Nanobody variants against a DUF4176 domain-containing protein from Clostridia

Target sequence: MSQKNYLPIGSVVLLKEGKKRLMIYGRRQLVKDGEKEYDYSACLYPEGMLNSKDVVLFNHDQIQMIYFIGFQDIEELHFRSLLKNSDE

Starting nanobody, numbered sequentially along the chain: QVQLVETGGGLVQPGGSLRLSCTASGFTVDKYAMNWVRQAPGKGLEWLSGIIGTLGSAYYADSVKGRFTISRDNAKNTLYLQMNSLQPDDTAVYFCAKGLPGILIVGPPIDELDYWGQGTQVTVSS

Predicted complex (target, then binder):
């Protein structure tokens, strides 16, 4: 399924797989030399990037609950439209 | 240099419990995402659980959520999997696997895990 509507960065979510909330800071994240793409990267909430580079990668269909939708202005909406123009 | 050694497998009756251990060398377990994966006879690899962060934030596949608990002991450089309410379809070889430094992929493609132990057999049978 193509990714149509990414959450904005700053969104706080809970995954089906965990009990620790996450804050999204990246979208369309590539790993393994670009061979794998994940919808989101996030830090632990409320810790943030405490002492580390701890990152959780996941896809939109793993989100169980959205606690907060991040800030959205004209710049965010424009950038989101660029993300939605995926080849898939 | 990087090495992972799983222990604690064995035969257990349905409804039983078992605790697996994975001792790491060549790196420290609190600096990497650490994972448990299993392979049942004739089946593909199934990610079960992962743990990341200074305080040990844990994630679980739906198939084991509520029954399995991942934990680690940083002083012993060891990862654990507590398995409760075991059923025959939990029969598998269980692997611990090291992920990327500071990056946990929840439900990862198996080829995203760098180093694997040799596995420990768990058999759930009456």
């Amino acid at each position: 399924m193509s990714q149509k509507n990414y959450l904005p960065i700053g969104s706080v979510v809970l995954l089906k797989e965990g009990k620790k909330r996450l804050m999204i800071y990246g979208r369309r994240q590539l790993v393994k030399d670009g061979e794998k793409e994940y919808d989101y990267s996030a830090c632990l909430y409320p810790e943030g990037m405490l002492n580390s580079k701890d990152v959780v990668l996941f896809n939109h269909d793993q989100i169980q609950m959205i606690y907060f939708i991040g800030f959205q202005d004209i710049e965010e909406l424009h950038f989101r439209s660029l993300l939605k123009n995926s080849d898939e | 240099q990087v090495q992972l050694v799983e222990t604690g497998g064995g035969l257990v009756q349905p409804g039983g419990s078992l605790r697996l251990s994975c001792t790491a060398s060549g790196f420290t377990v609190d600096k990497y995402a650490m994972n448990w994966v299993r392979q049942a006879p004739g089946k593909g690899l199934e990610w079960l659980s992962g743990i990341i962060g200074t305080l040990g934030s844990a994630y679980y596949a739906d198939s084991v959520k509520g029954r399995f608990t991942i934990s680690r002991d940083n002083a012993k450089n060891t990862l654990y999997l507590q398995m409760n309410s075991l059923q025959p379809d939990d029969t598998a070889v269980y692997f611990c696997a090291k992920g990327l430094p500071g990056i946990l992929i929840v439900g990862p493609p198996i080829d995203e895990l760098d180093y694997w132990g040799q596995g420990t057999q768990v058999t759930v049978s009456s």

All structures and outcomes here are computational predictions of the binding interface, not measurements.

Q: Is the Ala58Leu, Val106Lys candidate a stronger binder than the starting design, our initial reference?

A: No, it is predicted to be weaker. In the reference, CDR2's Ala58 grazes target Glu17 and Gly18, while CDR3's Val106 rests against target Leu15 and Glu17. The candidate cannot be placed reliably. Lysine's length and charge may suit valine's site poorly, but either mutation could be responsible.

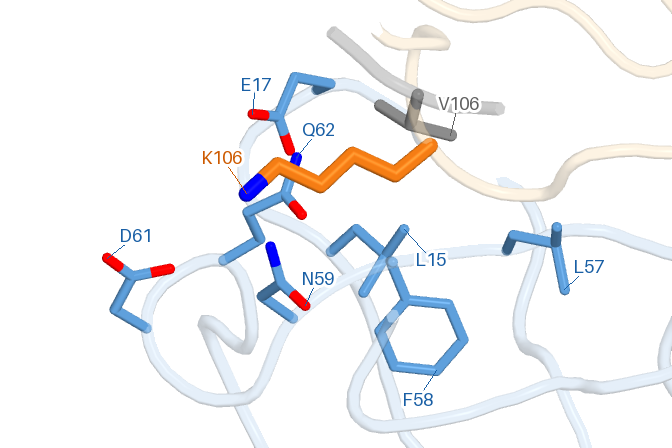
Val106Lys laid onto the reference pose, with the old side chain gray, the new one orange and target residues, including Leu15, Glu17 and Gln62, blue. These views use one predicted model apiece and draw its polar contacts as dashes; the text follows the consensus of the predictions, so the two can differ.

Q: Which binds more tightly, the Ala58Val, Pro109Met candidate or the reference?

A: The reference, by prediction. Binder Ala58 makes only slight contact and Pro109 in CDR3 has no consistent partner, yet no dependable complex emerges. The original contacts do not explain the loss.

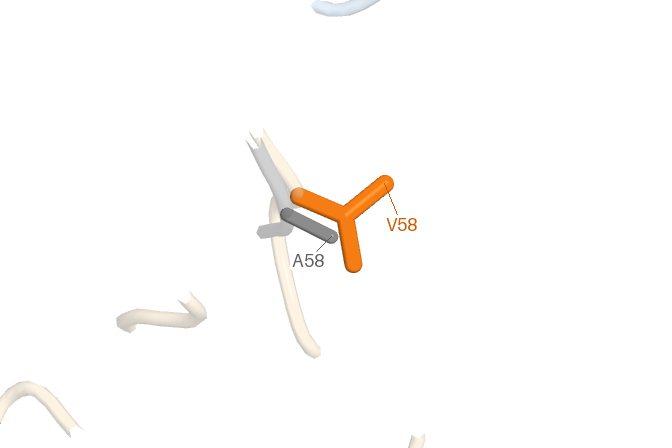
Ala58Val, with no target residue close enough to draw.

Q: Would Glu112Ala make binding weaker or stronger?

A: Weaker, the prediction suggests. Glu112 in CDR3 lies against target Lys32, and with alanine the binding arrangement becomes uncertain. A long, acidic side chain plausibly suits this lysine-bearing patch.

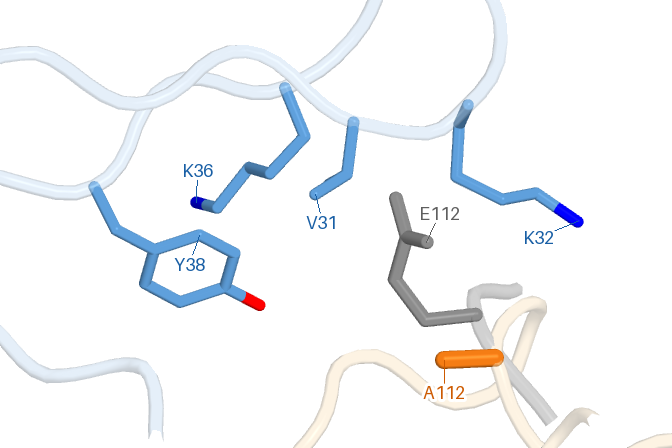
Glu112Ala beside target Val31, Lys32, Lys36 and Tyr38.

Q: My colleague thinks Leu104Val binds more poorly than the reference. Is that true?

A: Yes, the prediction agrees. Leu104 in CDR3 pairs with target Val55 and Leu57 through backbone hydrogen bonds. Valine has the same backbone groups but gives no trustworthy placement, perhaps because branching so near the main chain disturbs the fit.

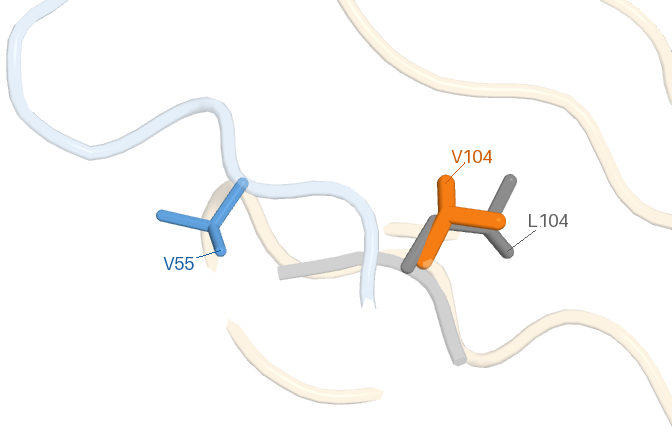
Leu104Val beside target Val55.

Q: Do Ser57Lys and Ile105Leu together make a better or a worse binder?

A: A worse one, as modelled. Ser57 in CDR2 sits against target Lys20 and Leu44, and Ile105 in CDR3 against target Tyr38 and Leu57. The candidate's own contacts are uncertain. Repulsion between lysines or the altered shape at binder position 105 could each contribute.

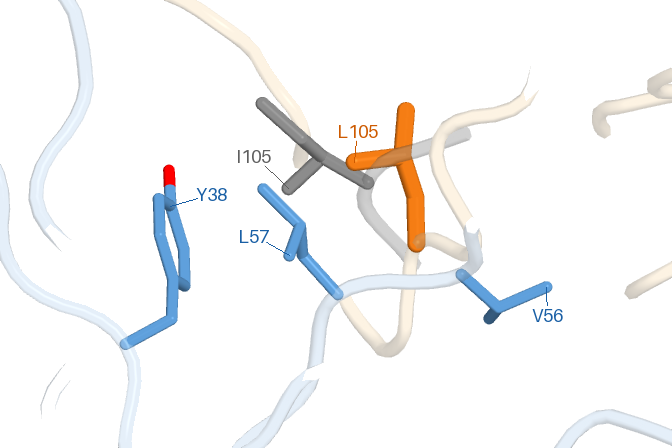
Ile105Leu laid onto the reference pose, near target Tyr38, Val56 and Leu57.

Q: Is Val106Trp a stronger binder than the reference?

A: No, it is computed to be weaker. Besides touching target Leu15 and Glu17, binder Val106 hydrogen-bonds through its backbone to target Leu57 and Gln62. Tryptophan yields no reliable complex, suggesting that a backbone held this closely leaves little room for a large side chain.

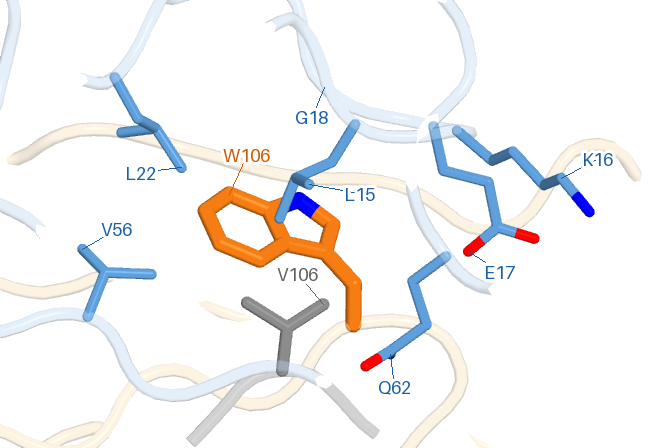
Val106Trp among target residues including Leu15, Glu17, Val56 and Gln62.

Q: Compare Pro109Gly with the reference: which binds more tightly?

A: Neither; their predicted binding looks equivalent. Where proline has no lasting contact, glycine brushes target Tyr38, and binder Glu112 gains contact with target Val31. Proline's rigid ring seems dispensable here, but the mutation is not kept.

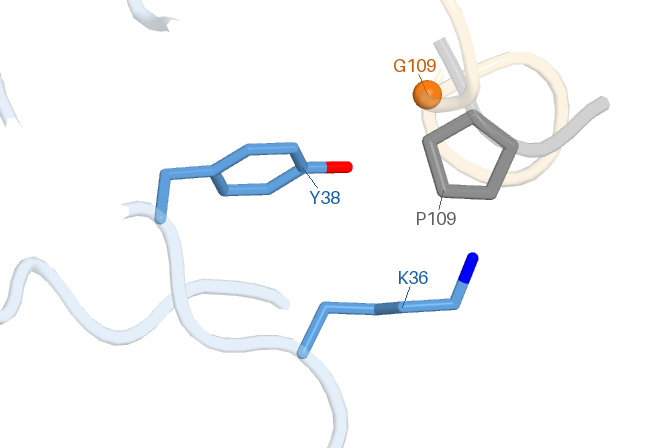
Pro109Gly near target Lys36 and Tyr38.

Q: Would Ile103Met bind more weakly than the reference, or more strongly?

A: Probably neither; the predictions are roughly equal. Ile103 in CDR3 leans on target Leu57, and methionine preserves that contact while reaching target Val31. The site appears to accept either hydrophobic shape, and the reference stays unchanged.

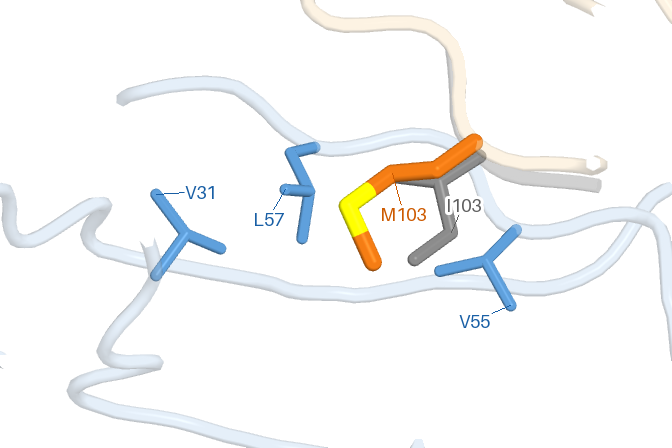
Ile103Met with target Val31, Val55 and Leu57.

Q: Is it true, as my colleague thinks, that Gly53Tyr with Gly107Ser binds more poorly?

A: No, predicted binding is comparable. In CDR2, tyrosine gives up Gly53's faint contact with target Asp54, while binder Leu55 gains one with target Glu47. In CDR3, serine skims target Glu17 as well as the Gln62 that glycine already grazes. These shifts may be minor or may cancel, and neither mutation is kept.

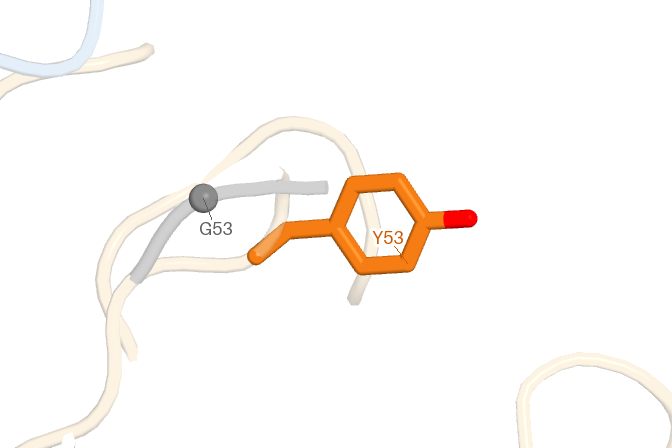
Gly53Tyr, with the old binder laid onto the new pose and no target residue near enough to draw.

Q: Could you assess whether Ile105Phe with Pro109Asp makes a better or a worse binder?

A: A worse binder is predicted. Isoleucine's fit against target Tyr38 and Leu57 gives way to an uncertain placement. Phenylalanine may be too bulky, though the new charge at binder position 109 could also matter.

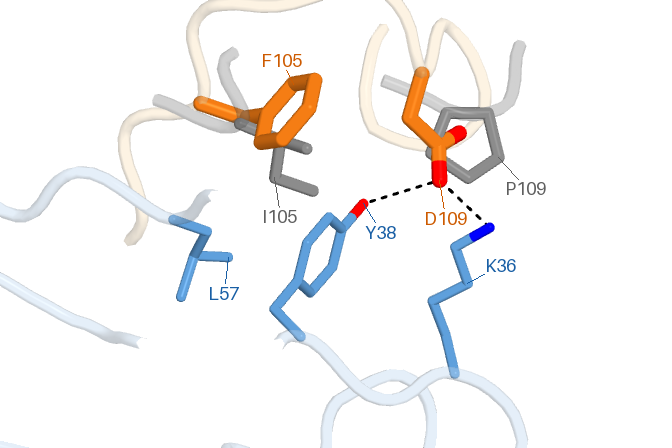
Ile105Phe and Pro109Asp with target Lys36, Tyr38 and Leu57.

Q: Is the Ser57Ala, Pro108Asn candidate a stronger binder than the reference?

A: Yes, it is predicted to be far stronger, and it becomes the reference. Alanine keeps serine's contacts with target Lys20 and Leu44, and shedding the hydroxyl may suit their hydrocarbon portions. In CDR3, Asn108 lightly meets target Lys36 and Tyr38, where proline has no regular contact. Binder Tyr59 also gains a hydrogen bond to the backbone of target Lys20. Neither mutation can be credited alone.

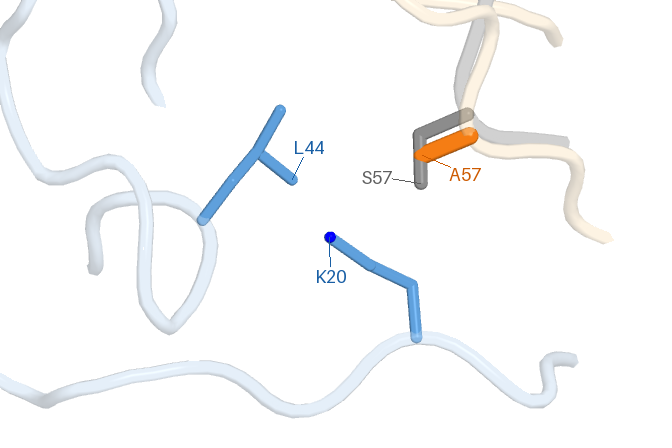
Ser57Ala beside target Lys20 and Leu44.

Q: Which binds more tightly, Asn108Tyr or this new reference?

A: The reference does, in the prediction. Tyrosine, like asparagine, only grazes target Lys36 and Tyr38. The larger ring adds no firm packing, but the contacts leave the decline unexplained.

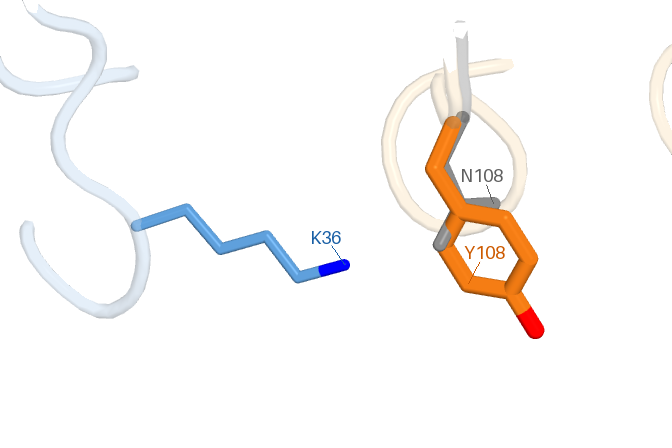
Asn108Tyr near target Lys36.

Q: Would Gly102Trp bind more weakly or more strongly?

A: More weakly, as computed. This CDR3 position keeps its backbone hydrogen bond with target Val55, and tryptophan adds contact with target Lys53. Elsewhere, binder Trp47 meets target Glu17, but binder Glu112 leaves target Lys32. Accommodating the ring may shift the binder at a cost that outweighs the added contacts.

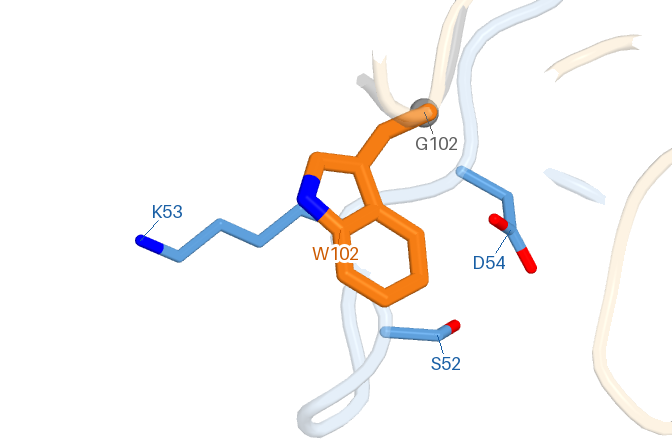
Gly102Trp with target Ser52, Lys53 and Asp54.

Q: My colleague expects Ile105Met to bind more poorly than the reference. What is your opinion?

A: The prediction supports your colleague. Methionine retains contact with target Tyr38 and Leu57 and adds target Val31, while the backbone of binder Asn108 gains a hydrogen bond to target Lys36. Since leucine and phenylalanine at 105 also appear in losing candidates, isoleucine's compact, beta-branched shape may matter more than reach.

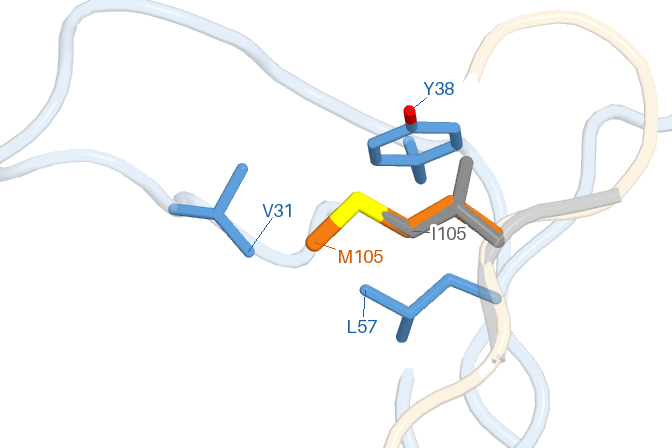
Ile105Met with target Val31, Tyr38 and Leu57.

Q: Does Ala33Gly turn the reference into a better or a worse binder?

A: A better one, by prediction, and the mutation is carried forward. Neither residue at this CDR1 position consistently touches the target, so contacts do not explain the gain. Removing the methyl group might let neighboring loops settle differently.

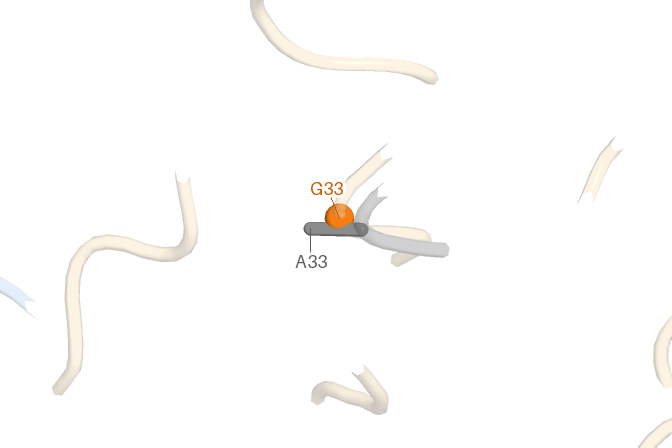
Ala33Gly, with no target residue within drawing range.

Q: Is the Val29Phe, Gly53Ala candidate a stronger binder than that updated reference?

A: Yes, it is modelled as stronger, and both mutations are kept. Where Gly53 only brushes target Leu44 and Asp54, alanine rests on target Lys53 and hydrogen-bonds through its backbone to target Asp54. Binder Asp30 gains a salt bridge with target Lys53, binder Ile52 reaches target Leu44, and binder Thr54 adds a backbone hydrogen bond to target Asp54, although binder Tyr59 loses its bond to target Lys20. Position 29 in CDR1 has no stable target contact either way. Phenylalanine might support the loops from within, but the two effects cannot be separated.

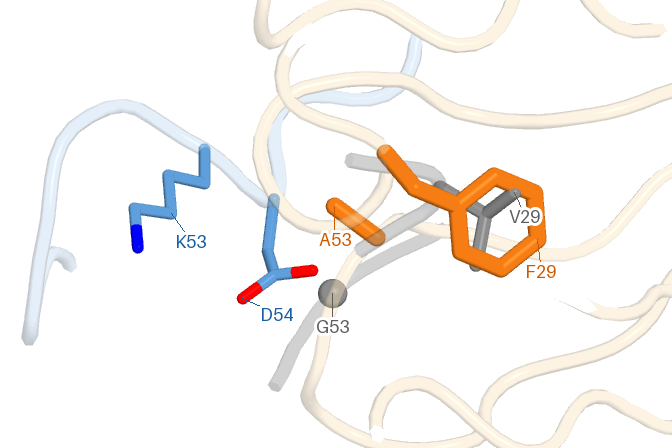
Gly53Ala and Val29Phe with target Lys53 and Asp54, the old binder laid onto the new pose.

The best design overall carries Val29Phe, Ala33Gly, Gly53Ala, Ser57Ala and Pro108Asn, and is predicted to bind far better than the start.

Its sequence: QVQLVETGGGLVQPGGSLRLSCTASGFTFDKYGMNWVRQAPGKGLEWLSGIIATLGAAYYADSVKGRFTISRDNAKNTLYLQMNSLQPDDTAVYFCAKGLPGILIVGNPIDELDYWGQGTQVTVSS

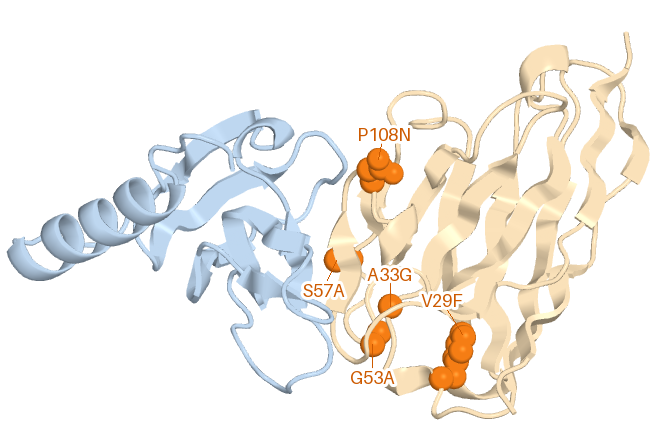
The whole final complex, with the target pale blue, the binder pale orange and side chains that differ from the start as orange spheres.

Against this target, the predictions favor a CDR3 whose backbone, at positions 102, 104 and 106, pairs with the target strand carrying Val55 and Leu57. That binder stretch does best with glycine at 102, isoleucine or methionine at 103, leucine at 104, isoleucine at 105 and valine at 106. Glutamate is preferred to alanine at 112, where it finally lies against target Lys36 and Tyr38.

In CDR2, the favored design has small alanines at 53 and 57, hydrophobic Ile52 and Leu55 against target Leu44, and hydrogen bonds from positions 53 to 55 to target Asp54. Around these, the binder's acidic Asp30 pairs with target Lys53, and its Trp47, Tyr59, Tyr60 and Lys65 hold the target loop from Lys16 to Gly18. Binder Gly33 helps without steady contact.

The predictions argue against tryptophan at binder positions 102 and 106, tyrosine at 108, and even conservative swaps at 104 and 105. Lysine at 57 or 106 and larger residues at 58 are also suspect, though they appear only alongside other mutations. Close fit seems to matter more here than extra contacts.